The target is a bacterial ACT domain-containing protein.

Target sequence: MKLKQIVISIENSPTRLYNVIKAMGDAGINLRALNLVDTGAFGQLRLLVSDTAKARRILMEMSIPAFVNEVVATEIPDEPGSLANVMLPLLKAGIRIEFMYAYIGSSAGSAVMIFCFSDNDRAIEVLKENGIRILDATIFDIRE

Starting nanobody, numbered sequentially along the chain: EVQLVESGGGLVQAGGSLRLSCVASGITSSLKNMAWYRQPPGNERDWVATIDDDGTGYADSVKGRFTVSRDNAKNTLYLQMNSLEPEDTATYYCWDFNRKIWGQGTLVTVSS

Structure prediction before any mutation:
Amino acid sequence: MKLKQIVISIENSPTRLYNVIKAMGDAGINLRALNLVDTGAFGQLRLLVSDTAKARRILMEMSIPAFVNEVVATEIPDEPGSLANVMLPLLKAGIRIEFMYAYIGSSAGSAVMIFCFSDNDRAIEVLKENGIRILDATIFDIRE
Amino acid sequence: EVQLVESGGGLVQAGGSLRLSCVASGITSSLKNMAWYRQPPGNERDWVATIDDDGTGYADSVKGRFTVSRDNAKNTLYLQMNSLEPEDTATYYCWDFNRKIWGQGTLVTVSS
Repeated sequence: MKLKQIVISIENSPTRLYNVIKAMGDAGINLRALNLVDTGAFGQLRLLVSDTAKARRILMEMSIPAFVNEVVATEIPDEPGSLANVMLPLLKAGIRIEFMYAYIGSSAGSAVMIFCFSDNDRAIEVLKENGIRILDATIFDIRE
Repeated sequence: EVQLVESGGGLVQAGGSLRLSCVASGITSSLKNMAWYRQPPGNERDWVATIDDDGTGYADSVKGRFTVSRDNAKNTLYLQMNSLEPEDTATYYCWDFNRKIWGQGTLVTVSS
């Protein structure tokens, strides 16, 4: 029930960002979700892609260091307060959100949130116990 | 406080081997996404090798000669360097991607 996210260091390299995006497209890899974080000293591009293993191979052939993290995708009603309702049981369980970002998917009256938790396995249990839907790679048409 | 300390560098003849270690102290969880970089004299820091839960990756210049591994029981990252060439001369750094910290480096000098 966890997804594989690719993470790439992009500090001081706008050309690296472009080259990565270009290479994914040239290889026929769709970007299902992404998040760019730049803290001045460090920059990271986080990617969910249609073919994770292929994307990793391409990046390594380009001599671009890439890492894989595990993340959790949740479906959240697109209504005021819905994110807070998801967060409360995690907070009570002492589980921190290390980062999160939204997936811009097709319409359905729901949002999809991508999370990295301090303890993803415990977070999955807490989410399921509270009736929160967790999405897997097949729903996103992602080859891992 | 979390620290990374590299060791195992030194002077070696071309064709020789060295094994570098990077020991993490002050950590509360295992090592996960780790890398080796090197900085040749007068040059920028270059990526050498990566290890994560899905495998390893290597820069083209070191493929087949270098092997990265880790021992999570000892919180230690390793770099086995074989068939060393003078062009491998650099200060070698370990990098913890998740904690965003560098080690202080260990110097490797390969003489011809």

Structures and outcomes alike come from computational prediction, not from an assay.

## Mutant 1: A35S+D54T+F97A

In the starting design, the first baseline, binder A35 rests against target F67. Binder D54 lies against target K4 and V68 and forms salt bridges with K4 and R56, while binder F97 contacts target V7, Q44 and F67. The mutant ranks lower and has no reliable pose. Lost charge pairing and lost nonpolar surface are both plausible causes, but the substitutions cannot be judged separately.

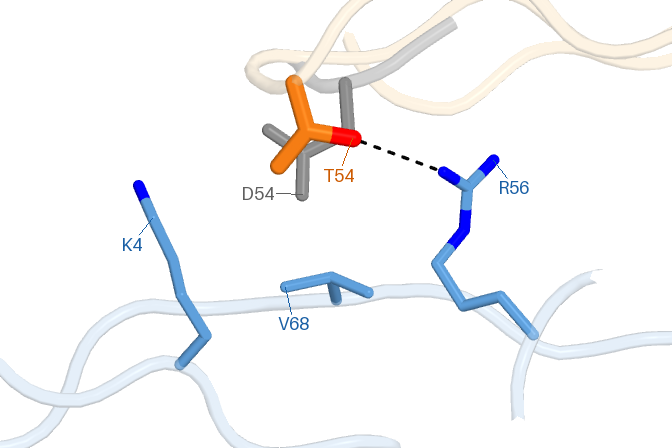
Binder D54T near target K4, R56 and V68, with the old side chain gray, the new one orange and target residues blue. These views use one predicted model apiece and draw its polar contacts as dashes; the description keeps to bonds found in a majority of the models.

## Mutant 2: D54E+F97L+K100M

Binder D54, the partner of target K4 and R56, gets a longer acid. Binder F97, against target V7, Q44 and F67, becomes aliphatic, and binder K100, against target F42, loses its charge. Predicted affinity is lower, and the model cannot place the binder with confidence. Keeping an acid at 54 and a hydrophobic residue at 97 is not enough in this combination.

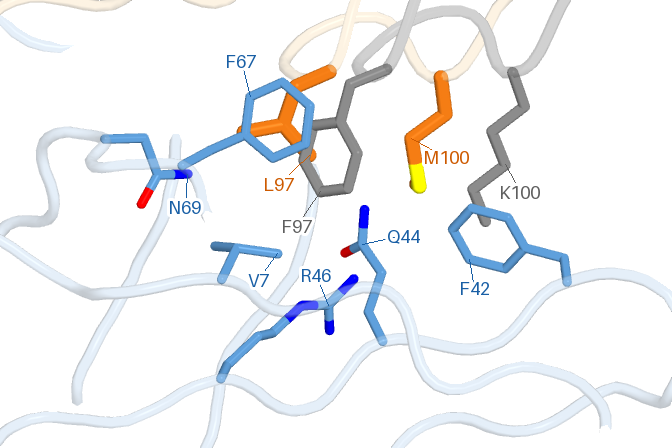
Binder F97L+K100M among target V7, F42, Q44 and F67.

## Mutant 3: D52N+T56S+N98D

Binder D52 forms a salt bridge with target R56 and a hydrogen bond to the backbone of target V68. Binder T56 and N98 have no consistent target contact. The mutant is predicted to bind worse, with no settled pose. D52N is the likeliest cause, since asparagine can still hydrogen-bond but has no charge to pair with arginine.

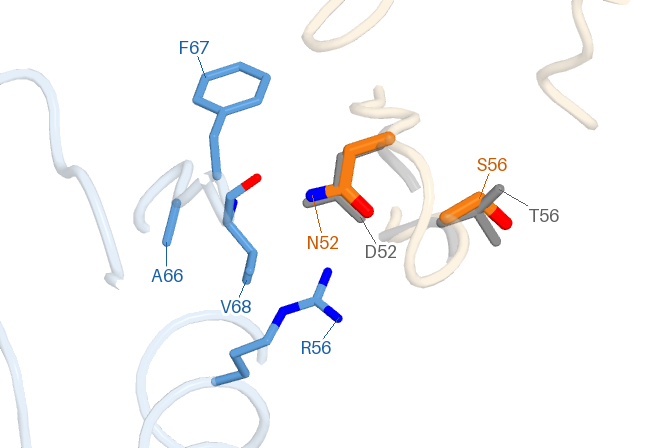
Binder D52N+T56S, laid onto the baseline pose, near target R56, F67 and V68.

## Mutant 4: D52M+A59Y+F97T

These substitutions replace the binder's D52, which links to target R56 and V68; its A59, which grazes target S63; and its F97, which meets target V7, Q44 and F67. The predicted effect is negative, and no dependable complex emerges. Methionine cannot reproduce the polar bonds of D52, which may matter, although the other substitutions could contribute.

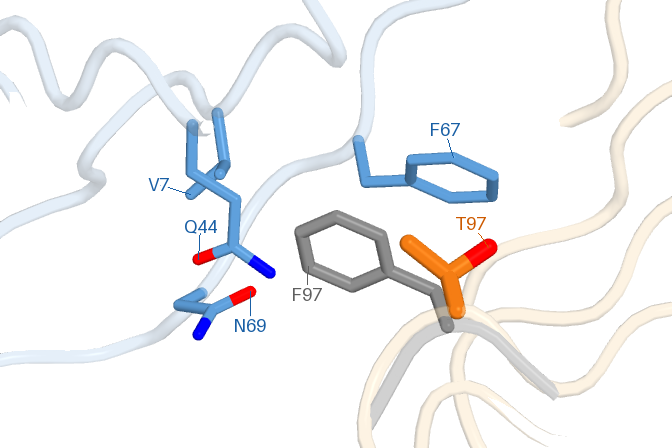
Binder F97T, laid onto the baseline pose, beside target V7, Q44, F67 and N69.

## Mutant 5: I51M+D54Q+G55A

All of these lie in CDR2. Binder I51 and G55 only brush target F67 and R56, respectively, while binder D54 pairs with target K4 and R56. The set is predicted to diminish binding and leaves the pose uncertain. Glutamine gives up the salt bridges, and alanine may restrict a turn that glycine allows, but neither explanation is tested alone.

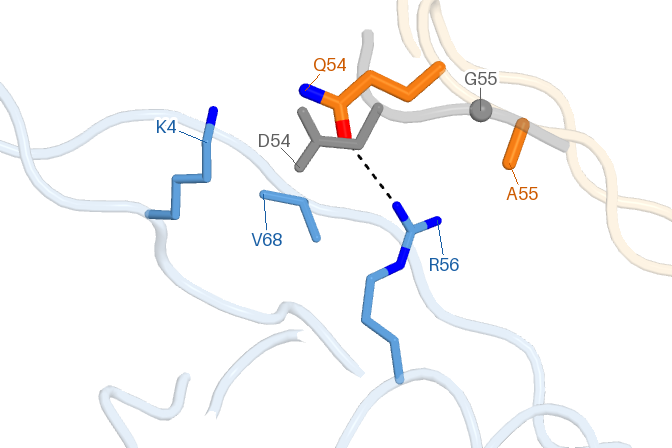
Binder D54Q+G55A near target K4, R56 and V68.

## Mutant 6: K32R

Binder K32, in CDR1, makes no lasting contact with the target, and arginine preserves its charge. This mutant ranks below the baseline and cannot be positioned reliably. The contacts do not explain the result.

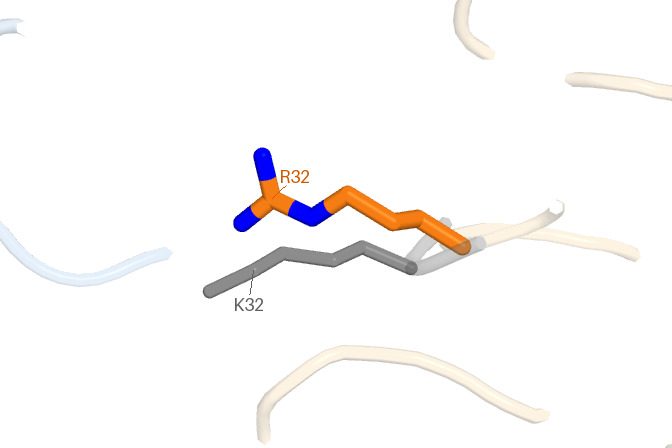
Binder K32R, with no target residue close enough to be drawn.

## Mutant 7: D52G+D54Y+F97M

Both binder aspartates that pair with target R56 are replaced, along with the F97 ring that lies against target V7, Q44 and F67. Binding is predicted to be worse, and the binder's placement is unresolved. Removing both acids leaves target R56 without its charged partners, a possible cost that obscures any effect of tyrosine or methionine.

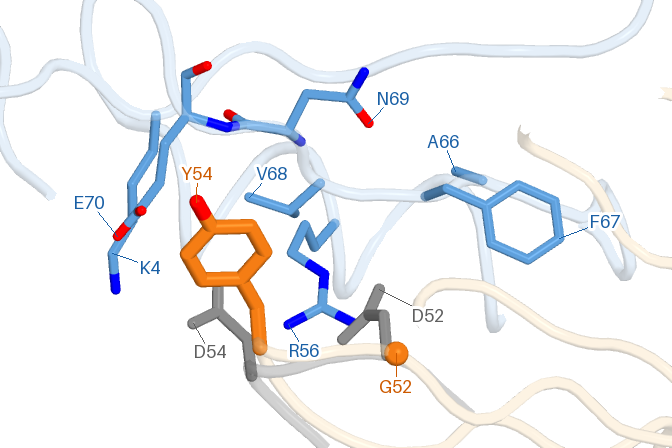
Binder D54Y+D52G, laid onto the baseline pose, near target K4, R56, V68 and E70.

## Mutant 8: G57I

Binder G57 makes only glancing contact with M60, on a target helix. Isoleucine here is predicted to diminish binding, and no trustworthy pose results. A bulky, branched side chain may crowd the helix or strain the CDR2 backbone.

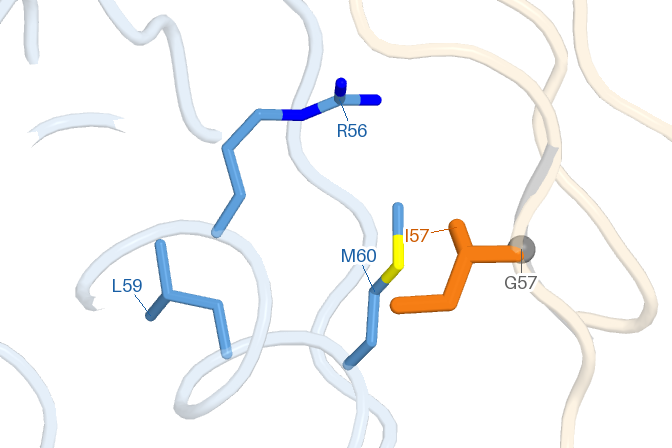
Binder G57I, laid onto the baseline pose, next to target R56, L59 and M60.

## Mutant 9: N33M

Binder N33, in CDR1, sits against F67 on a target strand. With methionine in its place, predicted affinity is lower and the pose is poorly defined. Although an aromatic neighbor might seem to suit a hydrophobic residue, this position may need a compact polar group.

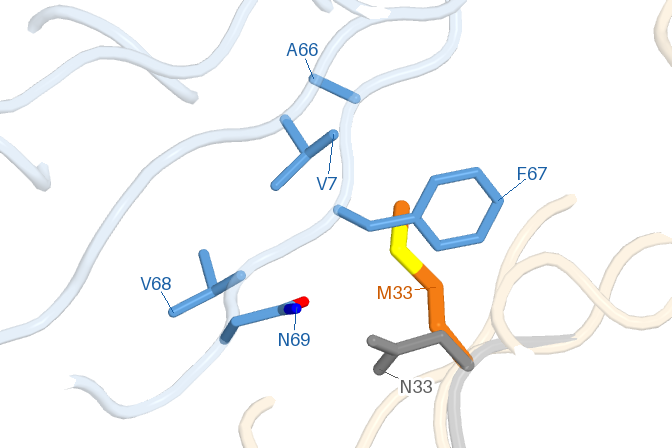
Binder N33M, laid onto the baseline pose, near target F67, V68 and N69.

## Mutant 10: D52F+D54S+W95V

Binder D52 and D54 supply the salt bridges to target R56 and K4, and both also reach target V68. Binder W95, in CDR3, has no persistent target contact. The mutant ranks lower, without a credible bound arrangement. Losing the polar bonds of D52 is again a candidate cause, and shrinking the tryptophan could also unsettle the binder itself.

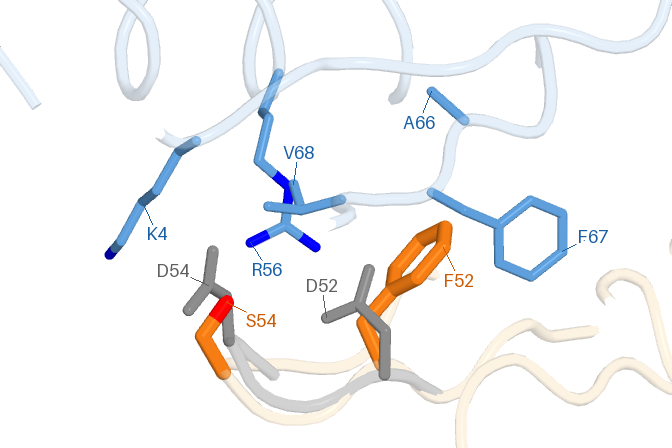
Binder D52F+D54S, laid onto the baseline pose, near target K4, R56, F67 and V68.

## Mutant 11: M34R+D54G+G57I

Binder M34 and G57 lightly touch target F67 and M60, respectively, and binder D54 pairs with target K4 and R56. The predicted effect is negative, with the pose left in doubt. G57I is already unfavorable alone and could account for this. Position 34 also normally points into the nanobody core, where arginine would fit poorly.

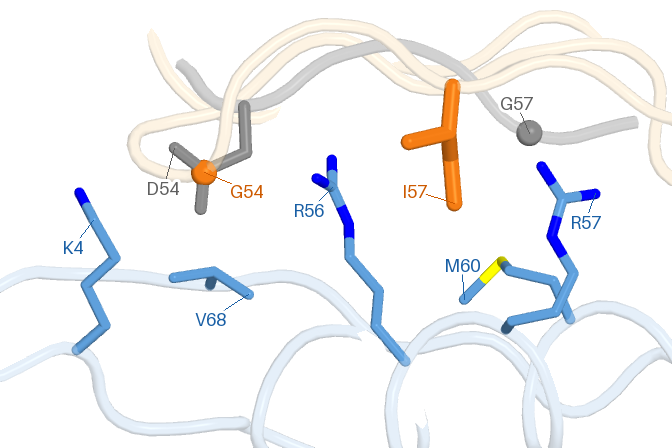
Binder D54G+G57I near target K4, R56, M60 and V68.

## Mutant 12: T50F+D54F+F97N

Binder T50 touches target F67. Binder D54 contacts target K4, R56 and V68, and binder F97 covers target V7, Q44 and F67. This combination is predicted to boost binding and becomes the baseline.

Binder F50 now reaches across target R56, M60, P65 and F67, a largely nonpolar patch well suited to an aromatic ring. Binder F54 gives up the salt bridges and lies against target K4, V68 and E70, probably using the aliphatic parts of the charged side chains. Binder N97 keeps only the F67 contact, and binder A35 loses its close fit against that ring.

The wider coverage at 50 is a likely source of the gain, though no substitution is isolated here. Evidently the model can do without the acid at 54 and the ring at 97 in this setting.

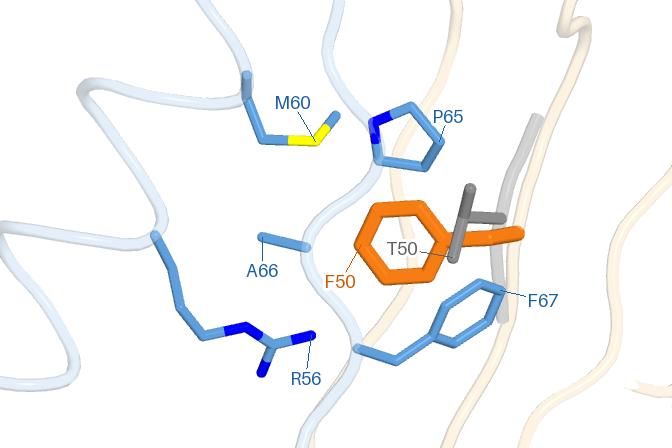
Binder T50F against target R56, M60, P65, A66 and F67.

## Mutant 13: F50G

Glycine removes the binder side chain that spans target R56, M60, P65 and F67. Predicted affinity is far lower, and the model no longer finds a convincing pose. This single substitution shows how heavily the baseline depends on F50, probably because its ring fills the space between the target's helix and strand. F50 is retained.

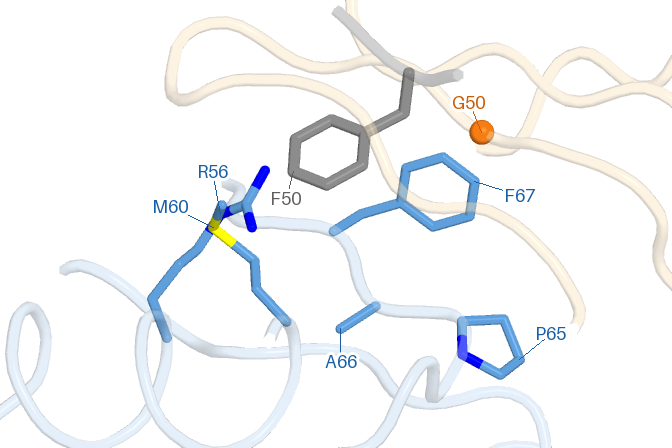
Binder F50G beside target R56, M60, P65 and F67.

## Mutant 14: K100M

In the current baseline, binder K100 leans on target F42 and hydrogen-bonds to target Q44. With methionine, the design ranks higher, and the substitution is carried forward.

Binder M100 contacts target T39 and Q44. Nearby, binder W95 now meets target F42, and the backbone of binder N97 gains a hydrogen bond to target Q44. An uncharged side chain seems to let CDR3 settle better on this surface, with neighbors taking over the lysine's former partners. The same substitution appears in mutant 2, so that result probably reflects its companions or the earlier background.

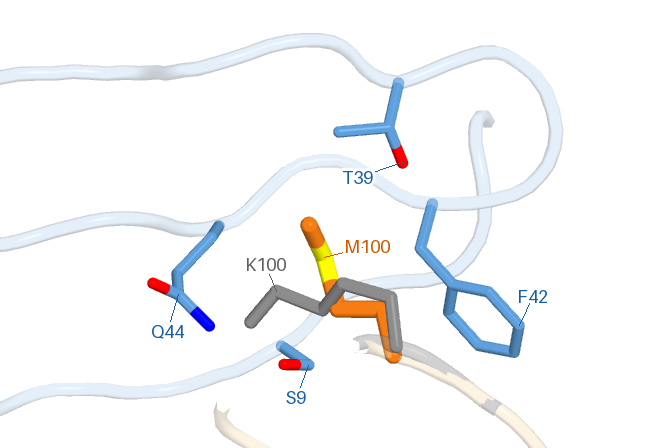
Binder K100M, with the old binder laid onto the new pose, near target S9, T39, F42 and Q44.

## Mutant 15: N33L+A35M+F54R

Binder N33 now hydrogen-bonds to target N69 as well as touching F67, which binder A35 only skims. Binder F54 lies along target K4, V68 and E70. The mutant is predicted to bind far worse and has no dependable pose. Leucine cannot make the N33 hydrogen bond, methionine may crowd target F67, and arginine brings positive charge near target K4 and R56. Any of these could contribute.

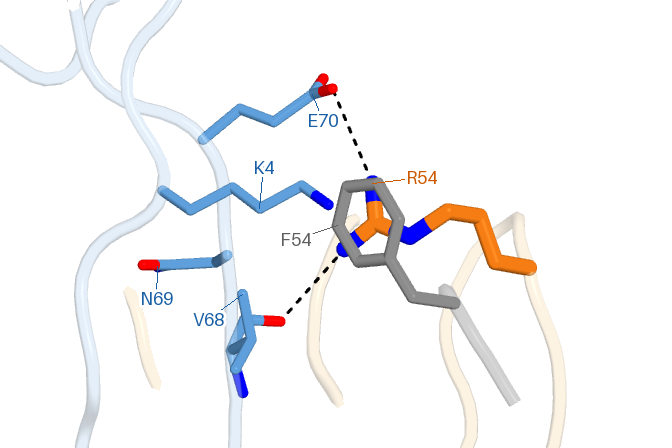
Binder F54R near target K4, V68, N69 and E70.

## Mutant 16: S30G+G57A+N98D

Binder S30 and G57 have no stable target contact in this baseline, and binder N98 just reaches target Q44. The predicted effect is positive, making this the new baseline.

Binder G30 stays clear of the target, A57 grazes target M60, and D98 remains marginal at target Q44. Elsewhere, binder F50 gains contact with target A66, and binder D52 with target F67. These shifts suggest a closer seating of CDR2, but do not show which substitution is responsible. Position 57 appears to have room for a methyl group, even though isoleucine is unfavorable in the starting design.

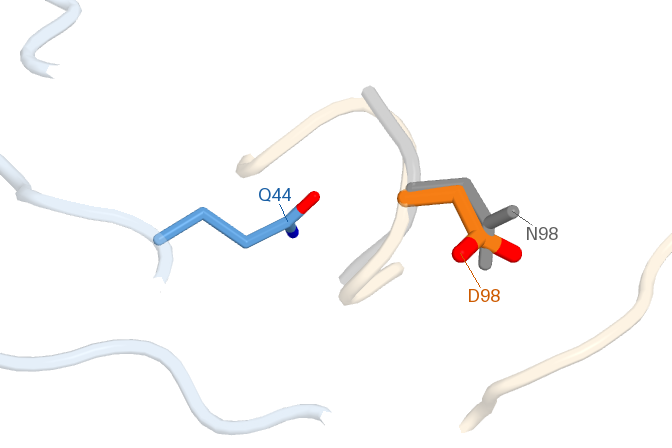
Binder N98D beside target Q44.

## Mutant 17: N33H+F50P+F54N

Binder N33 touches target F67 and hydrogen-bonds to N69. Binder F50 covers target M60, P65, A66 and F67, while binder F54 runs along target K4, V68, N69 and E70. The mutant ranks far lower.

Binder H33 contacts target F67 and N69 and hydrogen-bonds to the V68 backbone, and binder K32 gains a hydrogen bond to target N69. However, binder P50 loses target A66, binder N54 retains only target V68, and the salt bridge from binder D52 to target R56 disappears. The new hydrogen bonds apparently cannot offset the loss of both rings and the charge pair.

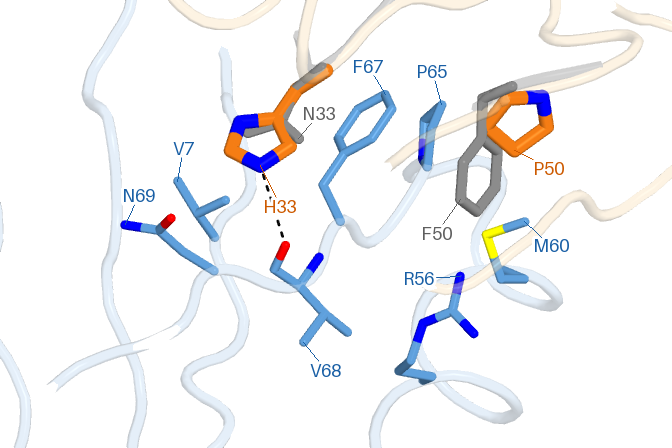
Binder F50P+N33H near target R56, M60, P65, F67, V68 and N69.

## The final design and the target's preferences

The best design overall is mutant 16, which carries S30G+T50F+D54F+G57A+F97N+N98D+K100M relative to the start. It ranks far higher than the starting nanobody, with moderate confidence in its predicted interface.

Final sequence: EVQLVESGGGLVQAGGSLRLSCVASGITSGLKNMAWYRQPPGNERDWVAFIDDFGTAYADSVKGRFTVSRDNAKNTLYLQMNSLEPEDTATYYCWDNDRMIWGQGTLVTVSS

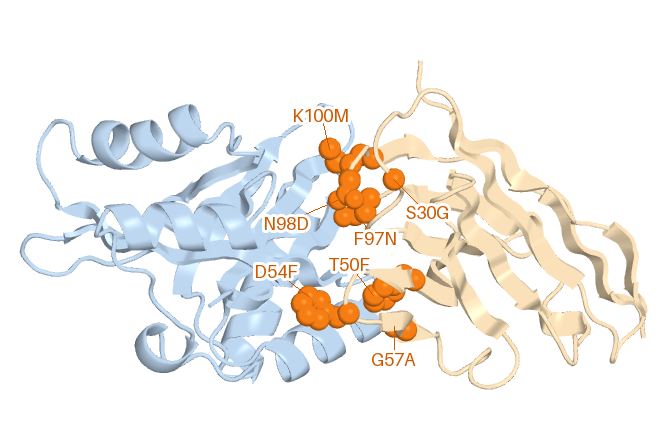
The whole final complex, with the target pale blue, the binder pale orange and side chains that differ from the start as orange spheres.

The predictions favor a binder that surrounds target F67 and covers the adjoining nonpolar patch at M60, P65 and A66. A large aromatic side chain at binder position 50 has the clearest support. The binder's framework extends this coverage: Y37 meets target P65, W47 lies along target M60 and S63 through P65 while hydrogen-bonding to the M60 backbone, and D46 hydrogen-bonds to target S63.

Along the target strand, the favored arrangement combines binder D52, bonded to target R56 and the V68 backbone, with binder N33, hydrogen-bonded to target N69. Phenylalanine at binder 54 covers target K4 and V68 through E70. The evidence for positions 52 and 54 comes only from combined substitutions.

In CDR3, the predictions favor methionine over lysine at binder 100, beside target T39, with binder W95 against target F42. Binder N97 fits as a small polar residue, touching target F67 and hydrogen-bonding to target S9 and, through its backbone, to Q44.

On the binder, the predictions argue against glycine at 50, a bulky branched residue at 57, methionine at 33 and, for unexplained reasons, arginine at 32. Replacing D52 or putting arginine at 54 also looks risky, although neither is tested alone.